Redesigning a minibinder against a Streptomyces anti-sigma factor antagonist

The starting design is a 91-residue minibinder that lays its first strand against helices and loops of a Streptomyces anti-sigma factor antagonist.

Target sequence: MSEREPNLDVDVEIRDARTAVLSVAGELDMDTAGRLADHLAEQLGEGRHHLVLDLSALGFMDSSGLNVLIRSVHRAREAGGDLYLAAPNPAVRRILEITGVTTTLPPHDHLAQALAAAGGGR

Starting binder sequence: PSEAVKKFLKRLKEELEELLEGLPEYRVFVFIRDYDDRVIRVKIYNEDTDKAAEVAEINVEDITEENLDEIIEEAVEEVEDFLEEEEEEAQ

Computed backbone of the complex, before any changes:
Amino acid sequence: MSEREPNLDVDVEIRDARTAVLSVAGELDMDTAGRLADHLAEQLGEGRHHLVLDLSALGFMDSSGLNVLIRSVHRAREAGGDLYLAAPNPAVRRILEITGVTTTLPPHDHLAQALAAAGGGR
Amino acid sequence: PSEAVKKFLKRLKEELEELLEGLPEYRVFVFIRDYDDRVIRVKIYNEDTDKAAEVAEINVEDITEENLDEIIEEAVEEVEDFLEEEEEEAQ
């Protein structure tokens, strides 16, 4: 084996000078959360402070993933933007609810709604 | 967060998940909900009953490289105590 088999794919679509969409597929856990964190940090460092995270293909999230989301929304808001979650499946949505994160970071049911919020968040 | 806090979060999560391997209805979350809060929270979620409980709170400032093992053991014991109480109430 030449490398560890990753169980997370992140696709980044730059929408404009301020906004990127990151589509996440697979599982967000201790082995993979750092990859998502790196992508989010890169977009923030490039000046895109409105970050839409499409969770529709995310099948699993644990504490490591949760902590990346919490840290990332904090960093985005400090930069004058925000983090917008879109389309989590019921299990991921439930995790956000039971941990109380939905108070700070309420998810949007559909990607289109998150994109509208990112475009209007000036 | 300091390197000691990062080690704490990772190790505690790993140990608690190992503790829960035989209890598939339970999930554990170890996180800082609000960075201004500076409190690490441990929540246990029962997927069968859809109920969650906060079992432990650890102040970030109490964590050092020197006491890391001890604070982790204390947090694991709180989860173990919670699970014992859950088992007793189910009977």
């Amino acid at each position: 084996m030449s490398e560890r088999e990753p169980n997370l794919d992140v696709d980044v679509e730059i929408r404009d000078a301020r906004t990127a969409v990151l589509s996440v597929a697979g599982e967000l856990d201790m082995d993979t959360a750092g990859r998502l964190a790196d992508h989010l940090a890169e977009q923030l460092g490039e000046g895109r402070h409105h970050l839409v995270l499409d969770l529709s293909a995310l099948g699993f999230m644990d504490s490591s993933g949760l902590n990346v989301l919490i840290r990332s929304v904090h960093r985005a808001r400090e930069a004058g933007g925000d983090l917008y979650l879109a389309a989590p499946n019921p299990a991921v949505r439930r995790i956000l609810e039971i941990t109380g994160v939905t108070t700070t970071l309420p998810p949007h049911d559909h990607l289109a709604q998150a994109l509208a919020a990112a475009g209007g968040g000036r | 967060p300091s390197e000691a806090v990062k080690k704490f979060l990772k190790r505690l999560k790993e140990e608690l998940e190992e503790l829960l391997e035989g209890l598939p209805e339970y999930r554990v979350f170890v996180f800082i909900r609000d960075y201004d809060d500076r409190v690490i929270r441990v929540k246990i979620y029962n997927e069968d009953t859809d109920k969650a409980a906060e079992v432990a709170e650890i102040n970030v400032e109490d964590i050092t490289e020197e006491n890391l093992d001890e604070i982790i053991e204390e947090a694991v014991e709180e989860v173990e105590d919670f699970l014992e109480e859950e088992e007793e109430e189910a009977q």

All structures and rankings here come from prediction, and none has been measured at the bench.

Along that strand, binder R27 rests on target F60 and hydrogen bonds to the M61 backbone. Binder F29 lies against target I95, I98 and T99, and binder F31 against target L66 and T99, while binder V30 and I32 make backbone hydrogen bonds in the target's S63/N67 region. In the following loop, R33 reaches target G100, and Y35 meets target R71 and H74. From the binder's other strands, K43, Y45 and A52 gather around target I98, and D50 forms a salt bridge with target R94. The binder's first helix puts K10 on target M30, and K13 and E17 near target D62.

The first mutant, K10I+A52Y, ranks far worse than the start. It cannot be placed on the target with confidence, so there are no new contacts to read. A tyrosine may be too large where alanine sat against target I98, but the loss of the lysine on target M30 could matter too. The start remains the working design.

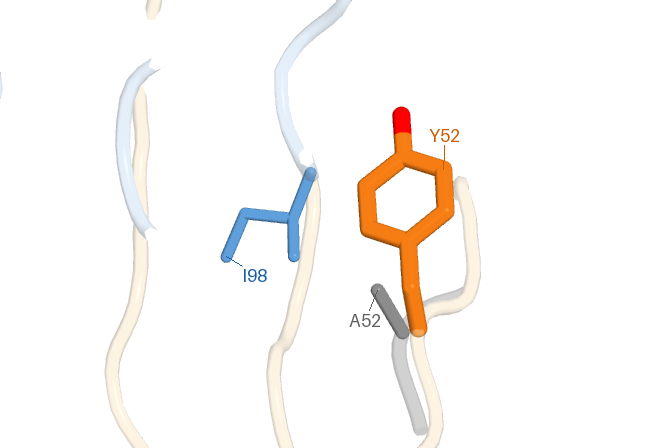
A52Y beside target I98, with the mutant overlaid on the earlier pose, the old side chain in gray, the new in orange and the target in blue. These views use one predicted model apiece and draw its polar contacts as dashes; only those that persist from model to model count as bonds in the text.

V28E+Y45F also ranks far worse. Binder F45 keeps the tyrosine's contact with target I98 and adds R94. Binder V28 only grazed target S63, and the glutamate finds no lasting partner. Nearby, binder R27 leaves target F60 and binder V30 loses its backbone hydrogen bond to target N67. That suggests a disturbed first strand, though the pair does not separate the two edits.

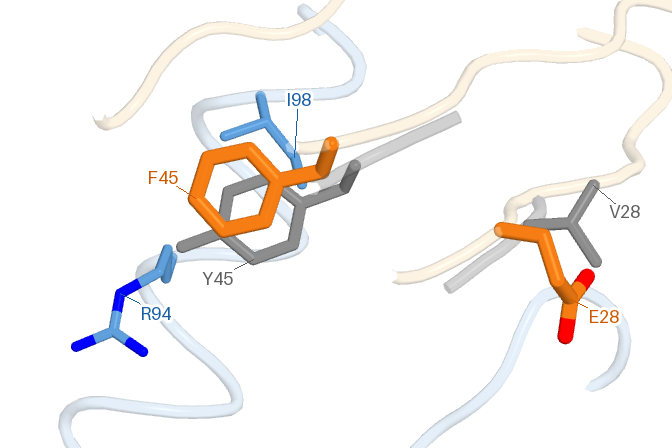
Y45F and V28E, shown with target R94 and I98.

Y45W ranks better and becomes the working design. Where the tyrosine touched target I98, the tryptophan spreads across R94, I95 and I98. Its broader ring probably covers more of this helix's nonpolar surface, including the aliphatic stem of the arginine. Binder K13 stops packing against target S63, a loss the design evidently tolerates.

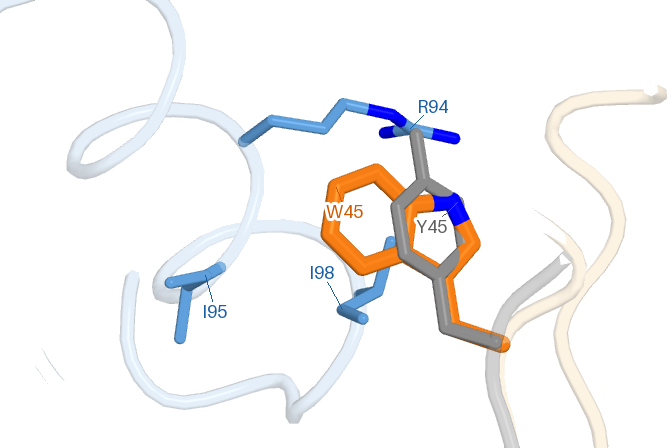
Y45W next to target R94, I95 and I98.

With W45I+D50Y, the ranking is far worse. The isoleucine reaches only target I98, giving up R94 and I95. Binder Y50 still leans on target R94, but without the aspartate's salt bridge or backbone hydrogen bond, and binder F29 comes off target I98. Both nonpolar coverage and charge pairing suffer, and either could account for the drop.

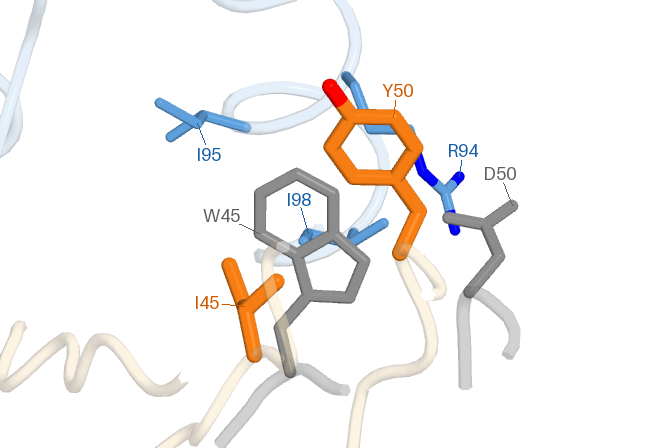
W45I and D50Y, with target R94, I95 and I98.

F29L+W45G ranks far worse too, and yields no reliable placement. In the working design, binder F29 touches target D62, I95, I98 and T99, sharing the two isoleucines with binder W45. Shrinking one aromatic side chain and deleting the other plausibly leaves that patch poorly covered, and glycine may also loosen the second strand.

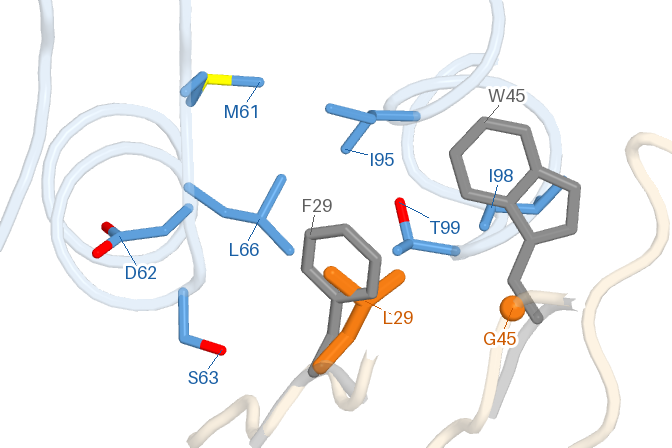
F29L and W45G superimposed on the earlier pose, among target residues including D62, I95, I98 and T99.

On its own, V28E ranks far worse than the working design. The valine hardly meets target S63, yet replacing it leaves the complex without a trustworthy pose. Valine suits a strand and may support the binder's own packing, where a charge would be costly. This edit could therefore explain the earlier V28E+Y45F result with no fault in the phenylalanine.

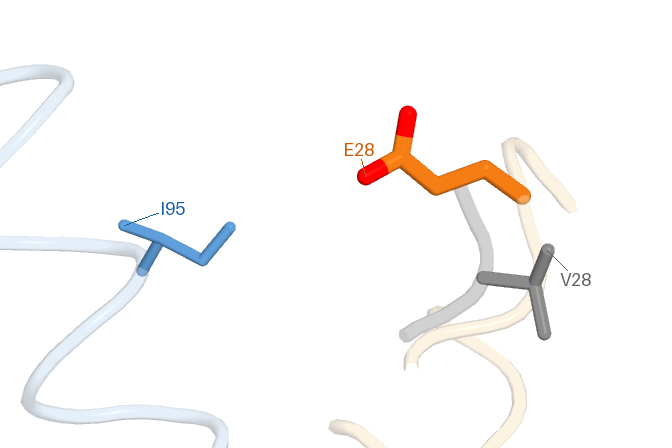
V28E, shown with target I95.

F31Y+R33L ranks better, and both edits are carried forward. Binder Y31 keeps the ring contacts with target L66, I70 and T99 and adds a hydrogen bond to the T99 backbone, presumably through its hydroxyl. Binder R33 only skimmed the surface, whereas the leucine settles onto target I70, G100 and V101, a largely nonpolar patch. Both changes make chemical sense, and their shares of the gain are unknown.

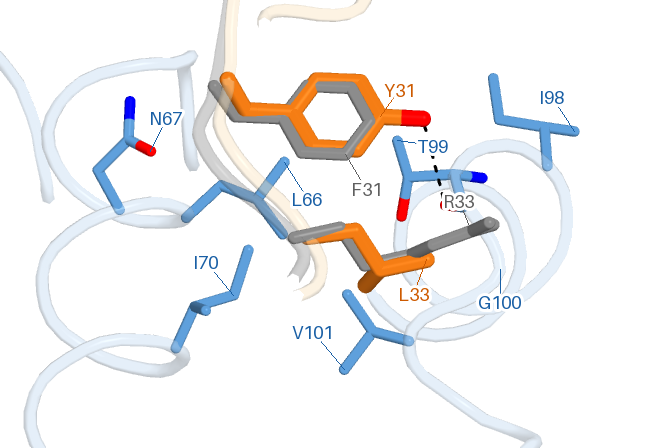
F31Y and R33L amid target residues including L66, I70, T99, G100 and V101.

The mutant Y31W+Y35F comes out far worse. Binder W31 retains target T99 but loses L66, I70 and the backbone hydrogen bond. Binder F35 rests on target H74, where the tyrosine had been brushing I70 and R71. Hydrogen bonds from binder R27 to target M61 and from binder V30 to target N67 also go. The indole may be too bulky for the strand to seat properly, although the loop edit could contribute.

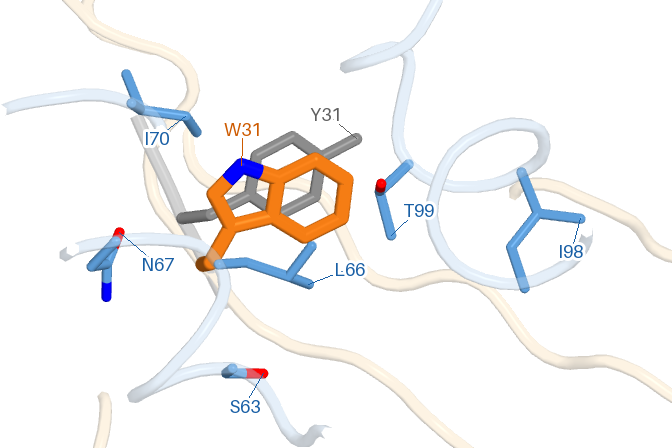
Y31W with nearby target residues, including L66, N67, I70 and T99.

R27Q+K43V ranks better, and the pair joins the working design. The glutamine preserves the arginine's contact with target F60 and its hydrogen bond to the M61 backbone, and also lies against D62. The valine trades the lysine's hydrogen bond to the target I98 backbone for packing on that residue. Binder F29 moves from target I98 toward S63 and L66, binder W45 gains target A91, and binder I32 loses its backbone bond to target N67. Perhaps the shorter, uncharged side chains together let the sheet fit more closely.

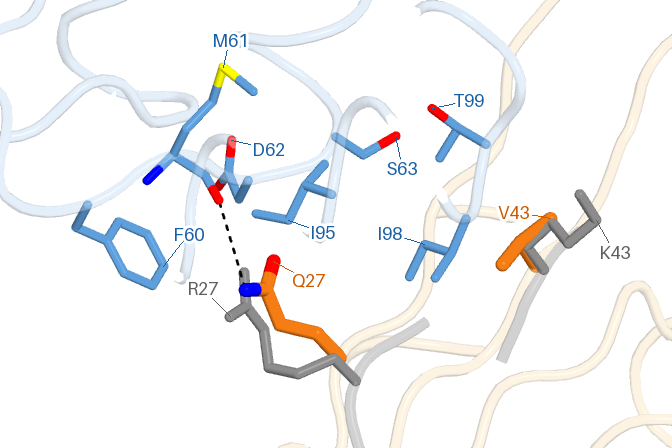
R27Q and K43V, with target residues including F60, M61, D62 and I98.

I32L ranks far worse. Isoleucine lightly touches target N67 and I70, and leucine is equally peripheral at S63 and N67. The losses lie elsewhere: binder Q27, L33 and Y35 come away from target F60, G100 and H74, respectively. The beta-branched isoleucine may help shape the loop leaving the first strand, and so position its neighbours.

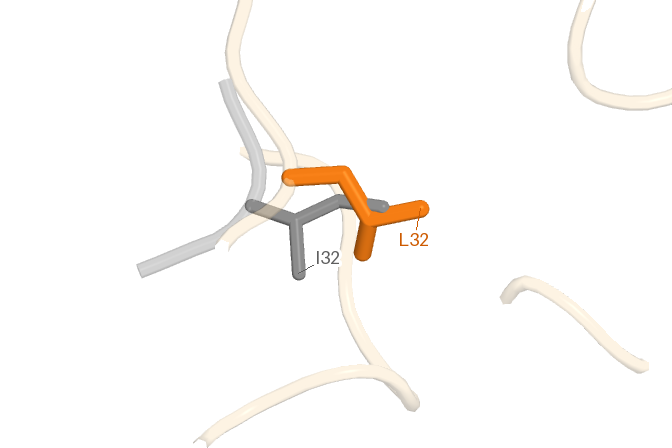
I32L with the old binder overlaid on the new pose, and no target residue near enough to draw.

For E17K+R41N the ranking is again far worse. Binder E17 just grazed target M30, binder R41 had no stable partner on the target, and neither replacement finds one. Even so, the binder shifts: its V30 loses the backbone hydrogen bonds to target S63 and N67, and its I32 and D34 bond to N67 instead. The contacts at the edited positions do not explain this movement.

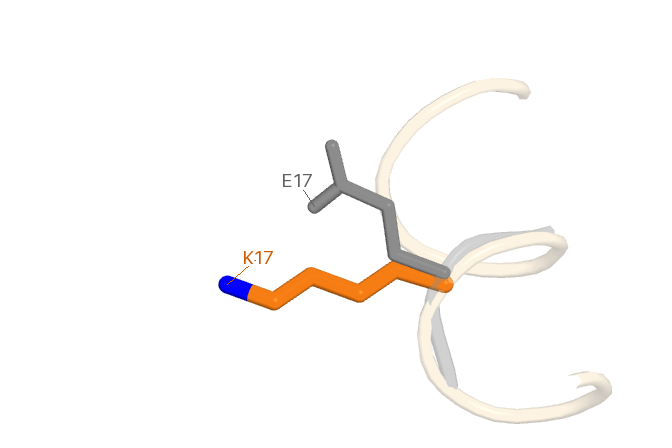
E17K, with the old binder placed on the new pose and no target residue within drawing range.

L9M+I32L likewise ranks far worse. Binder M9 brushes target S63, where the leucine had no lasting contact, and binder L32 makes a backbone hydrogen bond to target N67. These come with a shifted pose in which binder Q27 leaves target F60 and binder V30 loses its bond to target S63. I32L was already damaging alone, and the methionine does not rescue it.

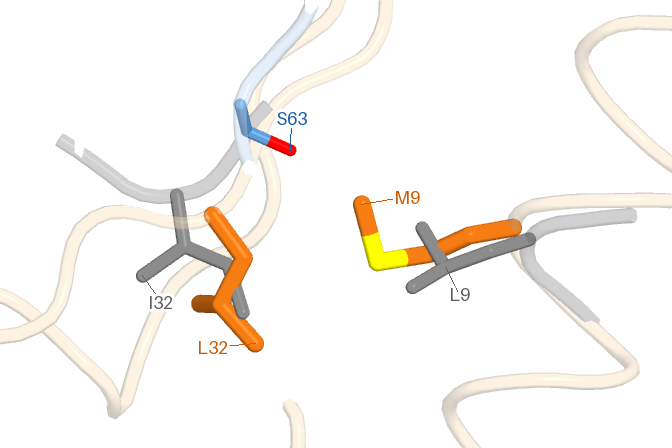
I32L and L9M near target S63, with the old binder superimposed on the new pose.

V30R ranks far worse, with no dependable pose. The valine's contacts with target S63 and N67 are backbone hydrogen bonds, which arginine could make in principle. The likelier difficulty is fitting a long, charged side chain while keeping that stretch of strand in place.

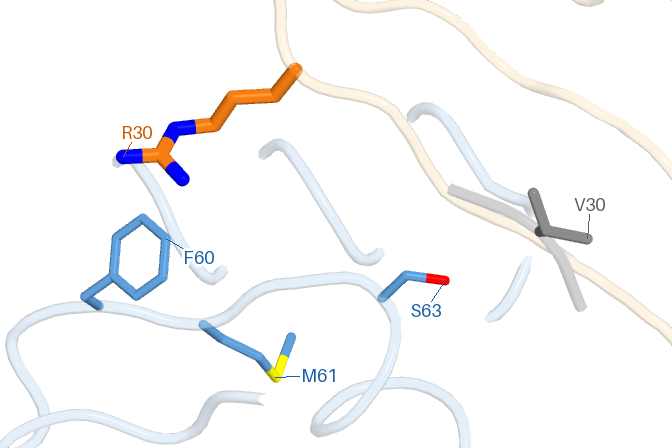
V30R overlaid on the earlier pose, beside target F60, M61 and S63.

K6D+L23K leaves the ranking about level and is not kept. Neither original residue has a steady contact with the target. Binder D6 gains a salt bridge to target R71, while binder K23 stays out of the interface. An exposed ion pair may add little in competition with water, or the two edits may offset each other.

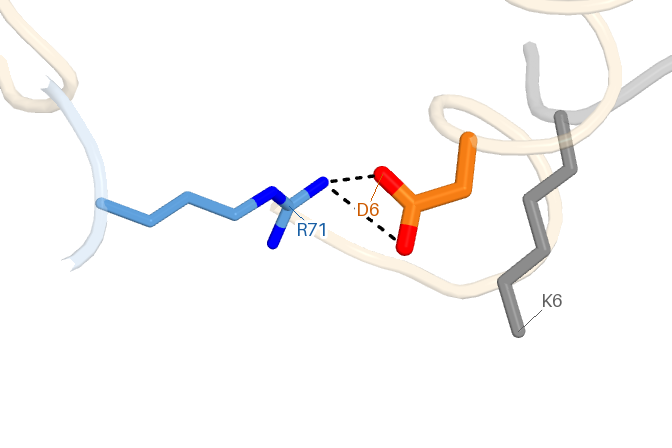
K6D alongside target R71.

Q27R+A56V ranks far worse. The restored arginine holds none of the glutamine's contacts with target F60, M61 and D62, and binder position 56 has no persistent target contact before or after. The pose shifts, with binder I32 and D34 again replacing V30 as partners of target N67. Arginine did make contacts here in earlier designs, so the result may reflect its changed surroundings or an effect of A56V on the fold.

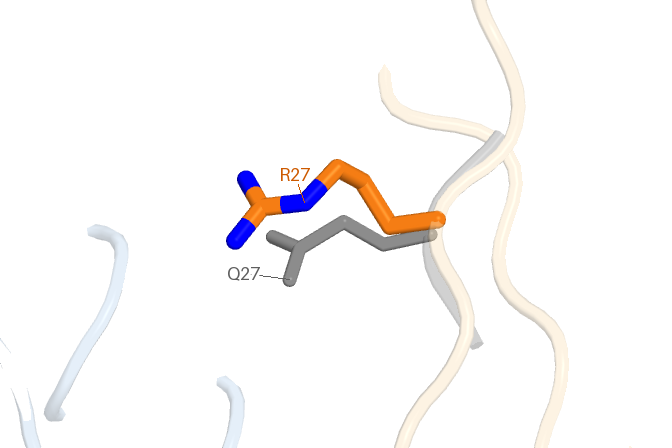
Q27R with the old binder laid over the new pose, and no target residue close enough to show.

F29Q ranks far worse, and the binder can no longer be positioned with confidence. The phenylalanine spans target D62, S63, L66, I95 and T99, bridging both sides of the site. A flexible, polar glutamine probably cannot replace that broad ring against leucine and isoleucine.

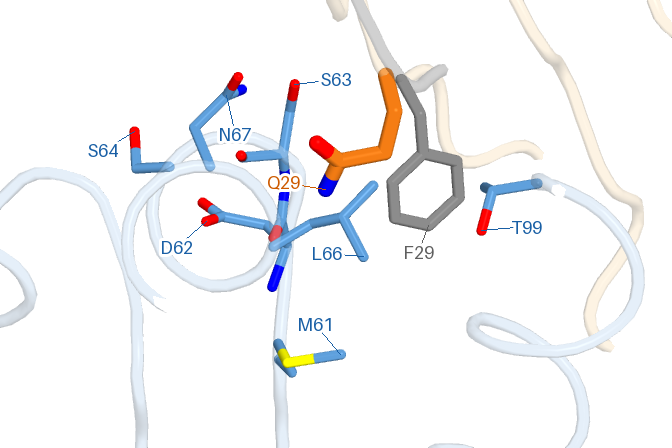
F29Q superimposed on the earlier pose, with target residues including D62, S63, L66 and T99.

The best design overall carries R27Q+F31Y+R33L+K43V+Y45W. It ranks far better than the start, and its interface is predicted with confidence.

Final binder sequence: PSEAVKKFLKRLKEELEELLEGLPEYQVFVYILDYDDRVIRVVIWNEDTDKAAEVAEINVEDITEENLDEIIEEAVEEVEDFLEEEEEEAQ

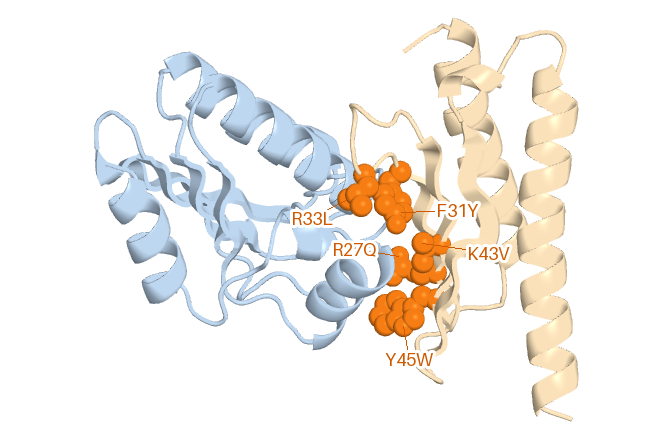
The whole final complex, with the target in pale blue, the binder in pale orange and side chains that differ from the start as orange spheres.

Against this target, the predictions favor a strand held by hydrogen bonds and surrounded by well-fitted nonpolar side chains. On the binder, that means phenylalanine at 29 between target L66 and I95, valine at 30 with its backbone bonds to target S63 and N67, and tryptophan at 45 across target A91, R94, I95 and I98. Binder Y31 and L33 are favored as a pair, the ring bonding to the target T99 backbone and the leucine covering target G100 and V101. So are the uncharged binder Q27 and V43, at the target's F60 to D62 loop and at I98. The best design also keeps D50 paired with target R94, a small A52 against target I98 and Y35 on target H74, though none is tested alone.

The predictions disfavor glutamate at binder position 28, a polar glutamine at 29, arginine at 30 and even leucine at 32, so residues that scarcely meet the target still deserve care. On the weaker evidence of paired edits, they also argue against tryptophan at 31, small or aliphatic residues at 45, and changes that pull binder V30 away from its hydrogen bonds.